Mutating a nanobody against flagellar protein FlgN

The target is the bacterial flagellar protein FlgN: MKSVRGEFVRKLGCLRLELQHLEESLRTNNLSGIEDQSRSIQDLLLDLVKQQRKLTRAEQLSLRPRFASLREDALHSLEVARRILDDSLEAMLVLVKSVQETSGYGRDAQGTSIMVDRKA

The starting binder is a nanobody (VHH): EVQLQASGGGLVQAGGSLRLSCAASRSISSFRYMGWYRQAPGKQRELVASITSGGGTYYPDSVKGRFAISRDNAENTVYLQMNSLKPEDTAVYYCNTFDYDADLFWGQGTQVTVSS

Numbering is sequential along each chain and follows no antibody scheme. All structures and outcomes here are computational predictions, untested by experiment.

The site is a helical surface of FlgN. In the binder's CDR1 loop, Arg32 pairs with target Glu18 and Asp36, and Tyr33 lies against Leu17 and Glu18. CDR2 residues Ser50, Thr52 and Tyr58 surround target His21, while framework Lys64 pairs with target Glu24. In CDR3, Phe98 covers target Gly13, Cys14 and Leu17. Each mutant is made from, and compared with, the best design so far.

1. Arg32Ser and Tyr58Trp replace the arginine salt-bridged to target Glu18 and Asp36 and the tyrosine resting on Gln20 and His21. Computed binding goes down sharply, and no reliable complex is predicted. Lost charge pairing is a plausible cause, but the bulkier ring may also contribute.

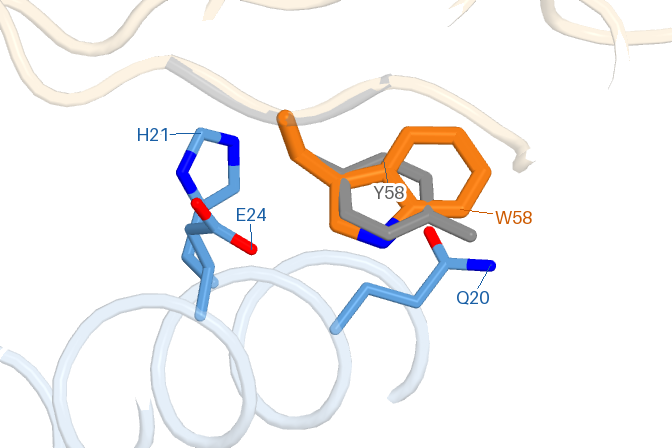
Tyr58Trp overlaid on the earlier pose, with the old side chain gray, the new one orange, and target Gln20, His21 and Glu24 blue. The close-ups each come from a single predicted structure, whose polar contacts are dashed; a bond that most other predictions lack is treated as absent in the text.

2. Gly56Ala adds a methyl group to a CDR2 residue that only grazes target His21. Computed binding is essentially unchanged, and the mutation is not kept. Alanine makes the same marginal contact, apparently being too short to reach anything new.

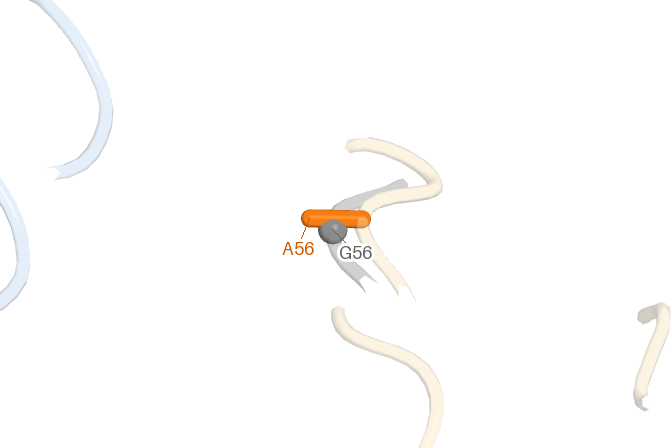
Gly56Ala, with no target residue near enough to be drawn.

3. Arg32Ser comes with Phe98Asn, removing the charge facing target Glu18 and Asp36 and the ring over Gly13, Cys14 and Leu17. Computed binding falls steeply. The binder has no dependable placement, perhaps because ionic and hydrophobic contacts are removed together.

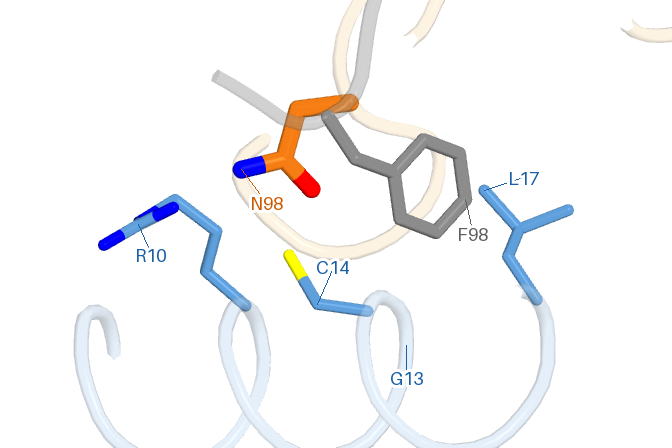
Phe98Asn overlaid on the earlier pose beside target Arg10, Gly13, Cys14 and Leu17.

4. Ser50Asn alters a serine that hydrogen-bonds to target His21. Computed binding holds about level, so serine stays. Asparagine keeps the bond and touches target Leu17, while binder Tyr100 gains contact with target Cys14 and Leu44. Another short polar side chain seems able to do the job.

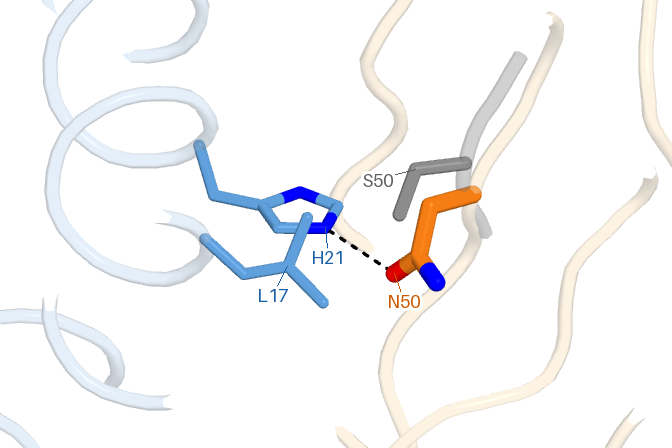
Ser50Asn with target Leu17 and His21.

5. Tyr33Ile and Phe98Tyr change two aromatic residues. Tyr33 touches target Leu17 and hydrogen-bonds to Glu18; Phe98 covers target Gly13, Cys14 and Leu17, its backbone bonding to Arg10. Computed binding goes up, and both mutations are carried forward. In a shifted pose, Ile33 touches target Leu17 and Glu18 without the hydrogen bond, and Tyr98 rests on Cys14 and Leu17. Binder Ala102 now meets target Lys11 and Cys14, and binder Leu104 meets Arg10, though Arg32 loses its bridge to Asp36. Broader CDR3 contact may explain the gain, which cannot be assigned to either mutation alone.

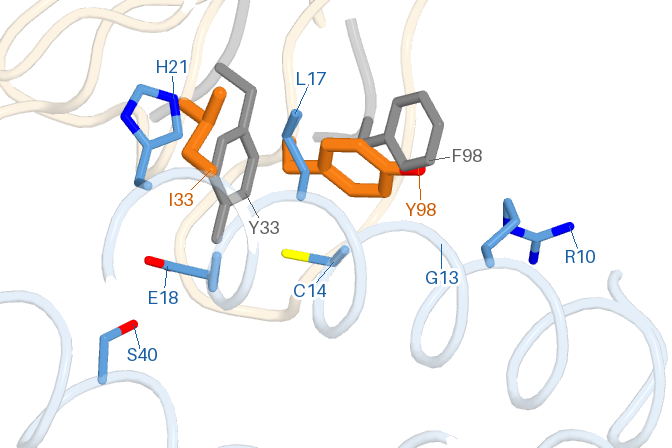
Tyr33Ile and Phe98Tyr with target residues including Cys14, Leu17 and Glu18.

6. Ser50Tyr and Gly56Phe put rings into CDR2, where serine touches target Leu17 and bonds to His21, and glycine brushes His21. Computed binding drops heavily, leaving no credible pose. Crowding around the histidine by either ring is a possible reason.

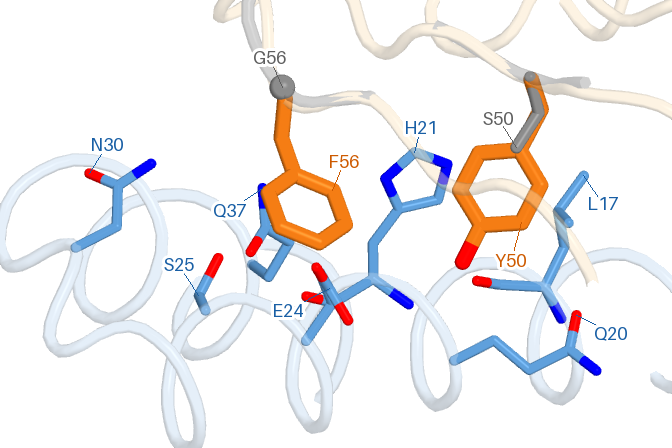
Ser50Tyr and Gly56Phe overlaid on the earlier pose, with target residues including Leu17, His21 and Glu24.

7. Gly56Arg places a long, charged side chain where glycine scarcely reaches target His21. Computed binding goes far down. Yet Arg56 hydrogen-bonds to target Asn30 and Ser32 and touches Gly33, while binder Leu47 meets target Leu17. These added contacts do not explain the loss.

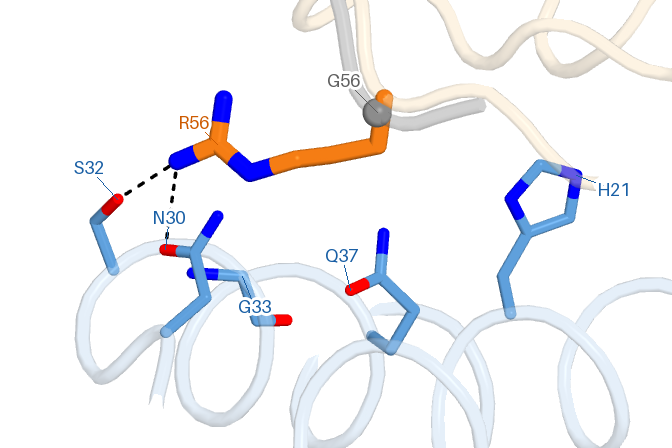
Gly56Arg with target His21, Asn30, Ser32, Gly33 and Gln37.

8. Tyr98Val and Leu104Met alter CDR3, where tyrosine lies on target Cys14 and Leu17, and leucine on Arg10. Computed binding stays about the same, and neither mutation is kept. Val98 retains only target Cys14, while Met104 settles on Gly13 and Cys14. Binder Arg32 regains target Asp36 and binder Leu47 reaches Leu17, but binder Tyr58 loses His21 and Asp103 loses a salt bridge to target Lys2. Methionine may cover surface that the smaller valine leaves open.

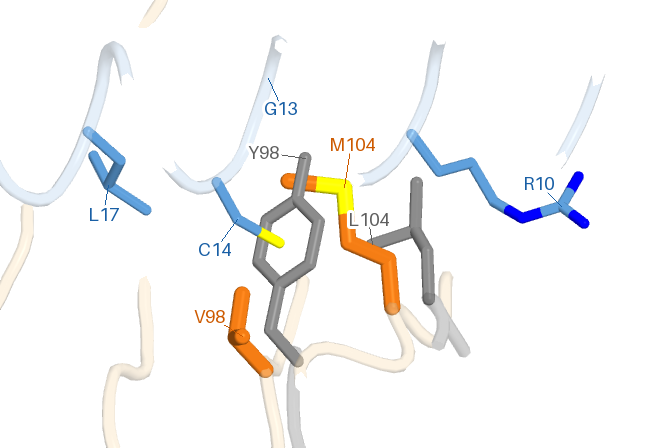
Tyr98Val and Leu104Met with target Arg10, Gly13, Cys14 and Leu17.

9. Arg32Asn is paired with Ile51Trp. The arginine now bridges to target Glu18 and hydrogen-bonds to Ser40, while Ile51 in CDR2 only skims target His21. The result is a large fall in computed binding, with no trustworthy pose. The missing charge could account for it, although tryptophan might also disturb CDR2.

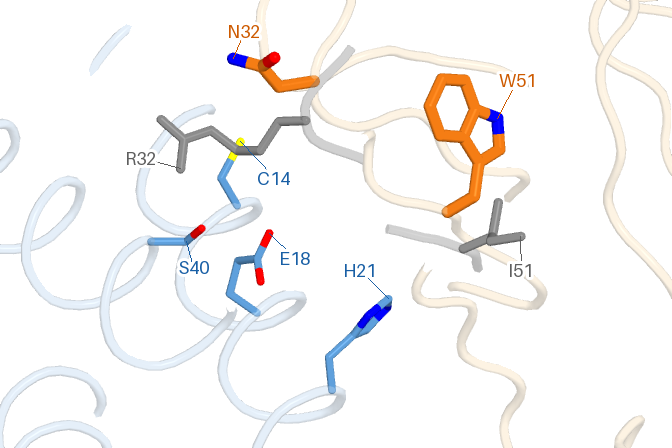
Arg32Asn and Ile51Trp with target Cys14, Glu18, His21 and Ser40.

10. Tyr58Asn exchanges the ring lying on target Gln20 and His21 for a short amide. Computed binding goes down greatly, and the binder's position becomes uncertain. Asparagine probably offers too little nonpolar surface to cover this part of the helix.

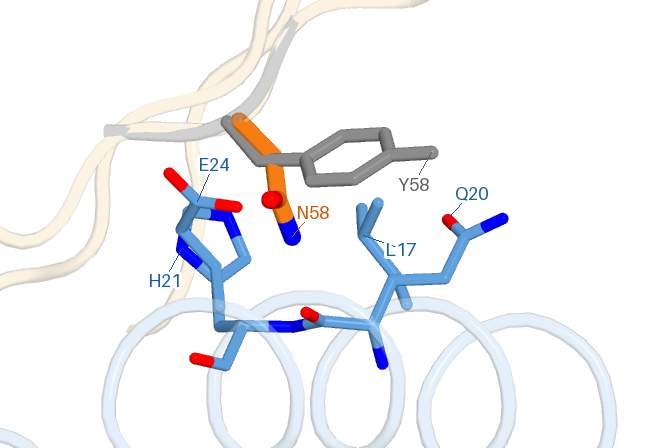
Tyr58Asn overlaid on the earlier pose near target Leu17, Gln20, His21 and Glu24.

11. Tyr98Val alone removes the ring from target Cys14 and Leu17. Computed binding drops sharply. Valine touches only Cys14, and gains elsewhere (binder Arg32, Leu47 and Leu104 with target Asp36, Leu17 and Cys14, respectively) do not compensate. Comparison with mutant 8 suggests that Met104 offsets the cost of losing the ring.

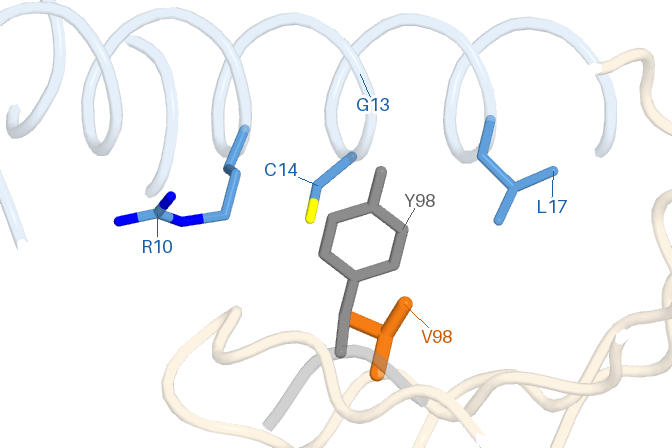
Tyr98Val with target Arg10, Gly13, Cys14 and Leu17.

12. Arg32Asn by itself replaces the partner of target Glu18 and Ser40. Computed binding goes far down, and no convincing complex emerges. This mutation is therefore damaging even without Ile51Trp, probably because a short, neutral amide lacks both the reach and the charge to pair with glutamate.

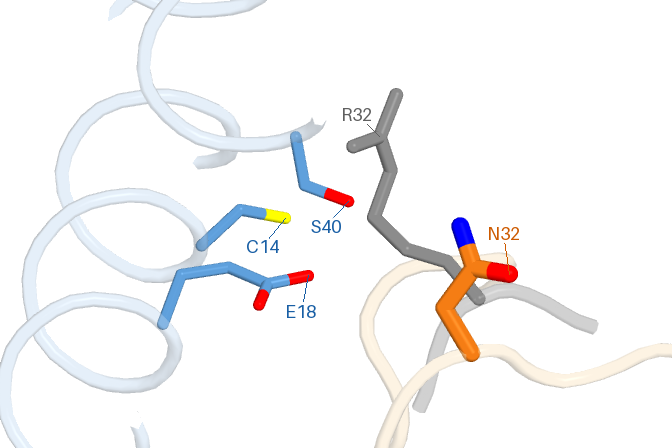
Arg32Asn with target Cys14, Glu18 and Ser40.

13. Tyr58Gln substitutes a flexible amide for the ring against target Gln20 and His21. The loss in computed binding is large, and the pose is unreliable. Since glutamine's extra length does not rescue the position, polarity looks like the problem it shares with asparagine.

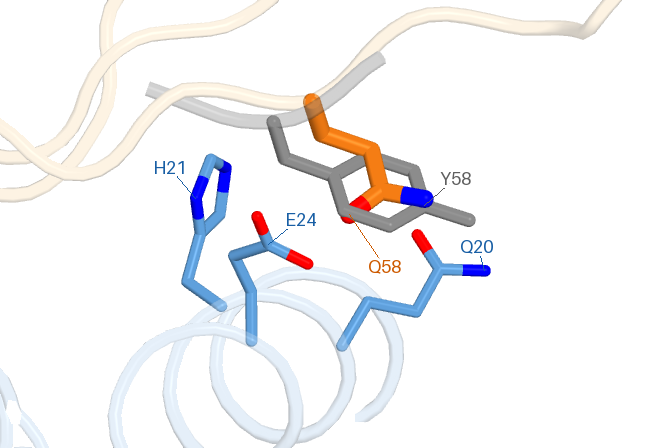
Tyr58Gln with target Gln20, His21 and Glu24.

14. Ser50Gln and Gly54Arg change the serine contacting target Leu17 and His21 and a CDR2 glycine at the fringe of target Asp36. Computed binding falls a long way, with no well-defined placement. Glutamine may be too long for serine's hydrogen-bond geometry, or arginine may strain the loop.

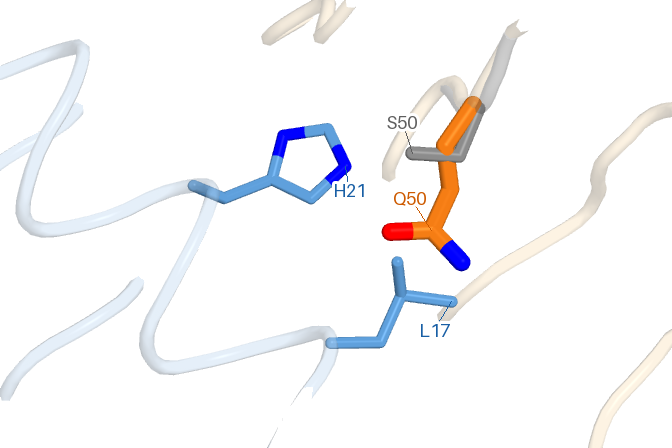
Ser50Gln overlaid on the earlier pose beside target Leu17 and His21.

15. Ser50Ala and Thr57Ile remove CDR2 hydroxyls from the serine bonded to target His21 and from a threonine lightly touching His21 and Glu24. Computed binding goes down steeply, and no secure pose is found. The lost hydrogen bond is a natural suspect, but this pair does not isolate it.

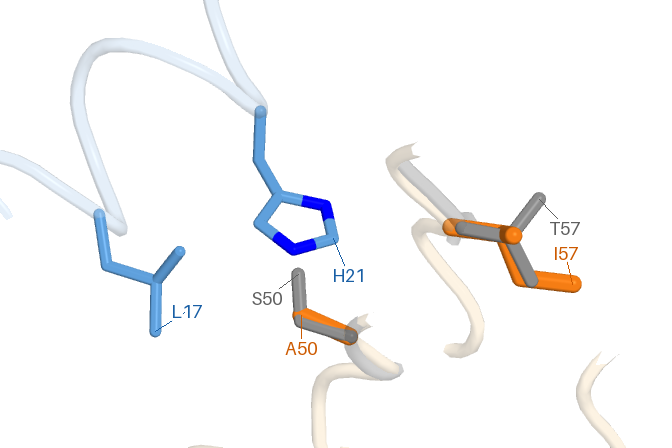
Ser50Ala and Thr57Ile overlaid on the earlier pose near target Leu17 and His21.

16. Tyr58Leu puts a branched aliphatic side chain in place of the ring on target Gln20 and His21. Computed binding goes up, making this the best design so far. Leucine keeps both contacts and adds target Glu24. Set beside the amide mutants, this suggests that nonpolar packing matters here and a ring is unnecessary, since even polar target residues offer carbon-rich surfaces.

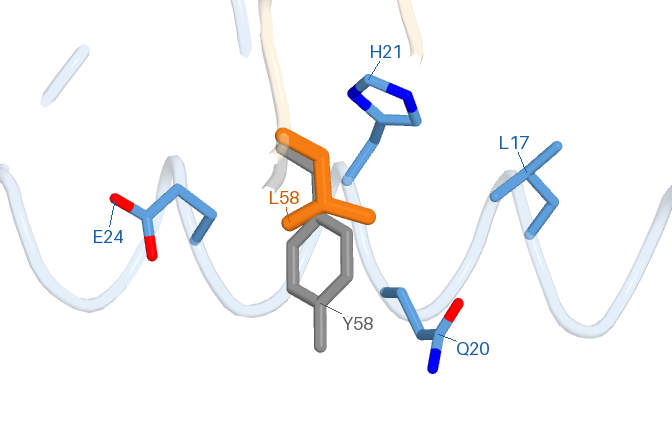
Tyr58Leu with target Leu17, Gln20, His21 and Glu24.

17. Ser50Ala alone deletes the hydroxyl that bonds to target His21. Computed binding drops severely, and the binder cannot be placed reliably. Because alanine adds no bulk, the missing hydrogen bond is the likely cause, consistent with the earlier tolerance of asparagine.

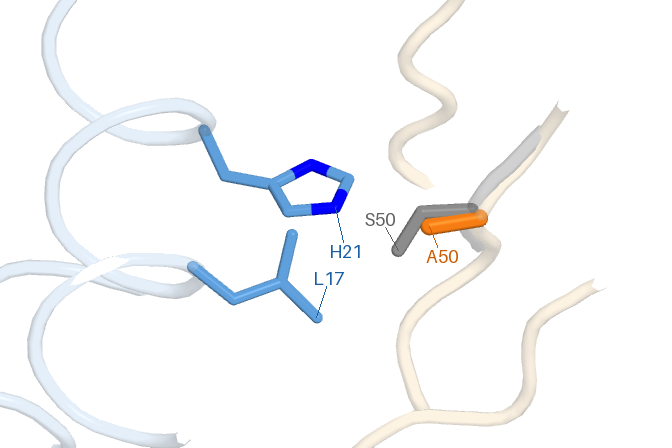
Ser50Ala overlaid on the earlier pose with target Leu17 and His21.

18. Thr57His and Ala102Leu enlarge a threonine that grazes target His21 and Glu24 and a CDR3 alanine sitting on Cys14. Computed binding goes down by a wide margin. His57 remains peripheral, while Leu102 touches target Lys11, Cys14 and Leu44. The contacts neither explain the loss nor show which mutation causes it.

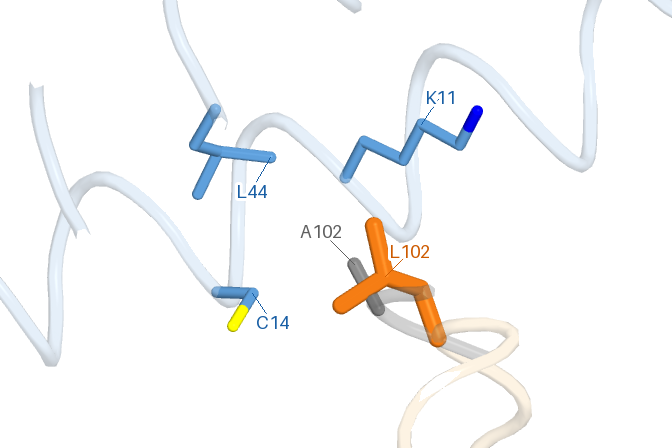
Ala102Leu with target Lys11, Cys14 and Leu44.

19. Tyr98Thr shortens a residue that now rests on target Cys14 and hydrogen-bonds to its backbone. Computed binding falls sharply. The pose shifts, with Thr98 touching target Arg10 and bonding to the backbones of Arg10 and Cys14. Binder Asp99 gains a salt bridge to target Arg16 and contact with Leu17, while Ala102 leaves Cys14. As with valine, a small side chain seems a poor substitute for the ring's packing.

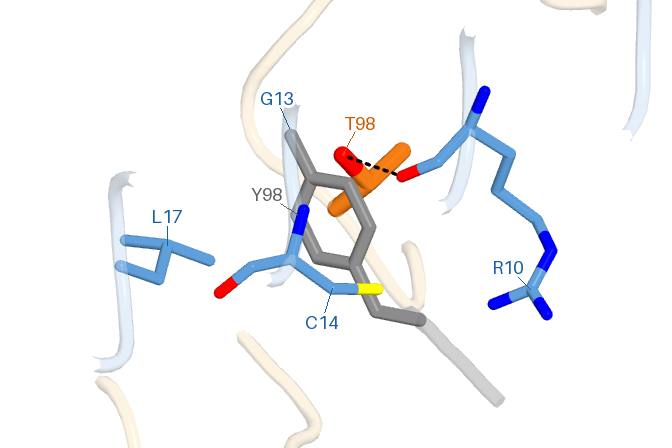
Tyr98Thr, with the old binder overlaid on the new pose, near target Arg10, Gly13, Cys14 and Leu17.

The best design overall is mutant 16, which carries Tyr33Ile, Tyr58Leu and Phe98Tyr and has far better computed binding than the starting nanobody.

Its sequence is: EVQLQASGGGLVQAGGSLRLSCAASRSISSFRIMGWYRQAPGKQRELVASITSGGGTLYPDSVKGRFAISRDNAENTVYLQMNSLKPEDTAVYYCNTYDYDADLFWGQGTQVTVSS

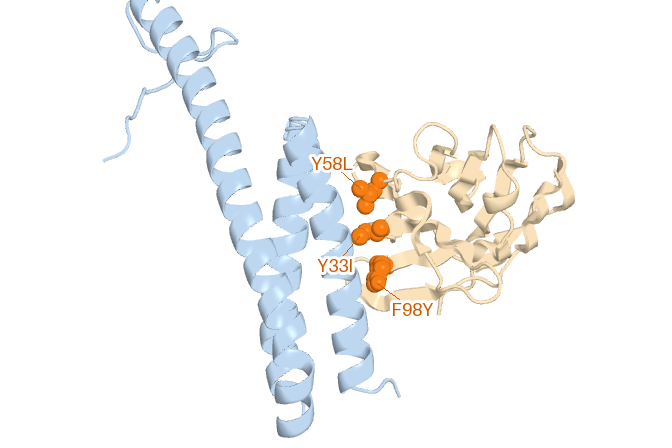
The final complex, with FlgN pale blue, the nanobody pale orange, and side chains that differ from the start as orange spheres.

The predictions favor a binder that packs along the target helix from Arg10 to Glu24 while keeping specific polar anchors. At binder position 32 they favor a long, positive side chain: the final arginine bridges to target Glu18 and Asp36 and bonds to Ser40. At position 50 they favor a short hydrogen-bonding partner for target His21, either serine or, in the starting background, asparagine. Binder Thr52 also rests on that histidine but is never varied.

For packing, the favored residues are nonpolar Leu58 against target Gln20, His21 and Glu24, Ile33 against target Leu17 and Glu18, and aromatic Tyr98 against target Cys14, the last two supported as an improvement only jointly. Binder Asp101, Ala102 and Leu104 complete the interface at target Lys11, Cys14 and Arg10, respectively.

The predictions argue against short neutral residues at binder position 32, alanine at 50, amides at 58, and shrinking 98 without compensation nearby. They also disfavor arginine at 56 and, less certainly, added bulk at 50, 51, 54, 57 or 102, where the losses come only from paired mutations. Extra contacts alone do not ensure better computed binding.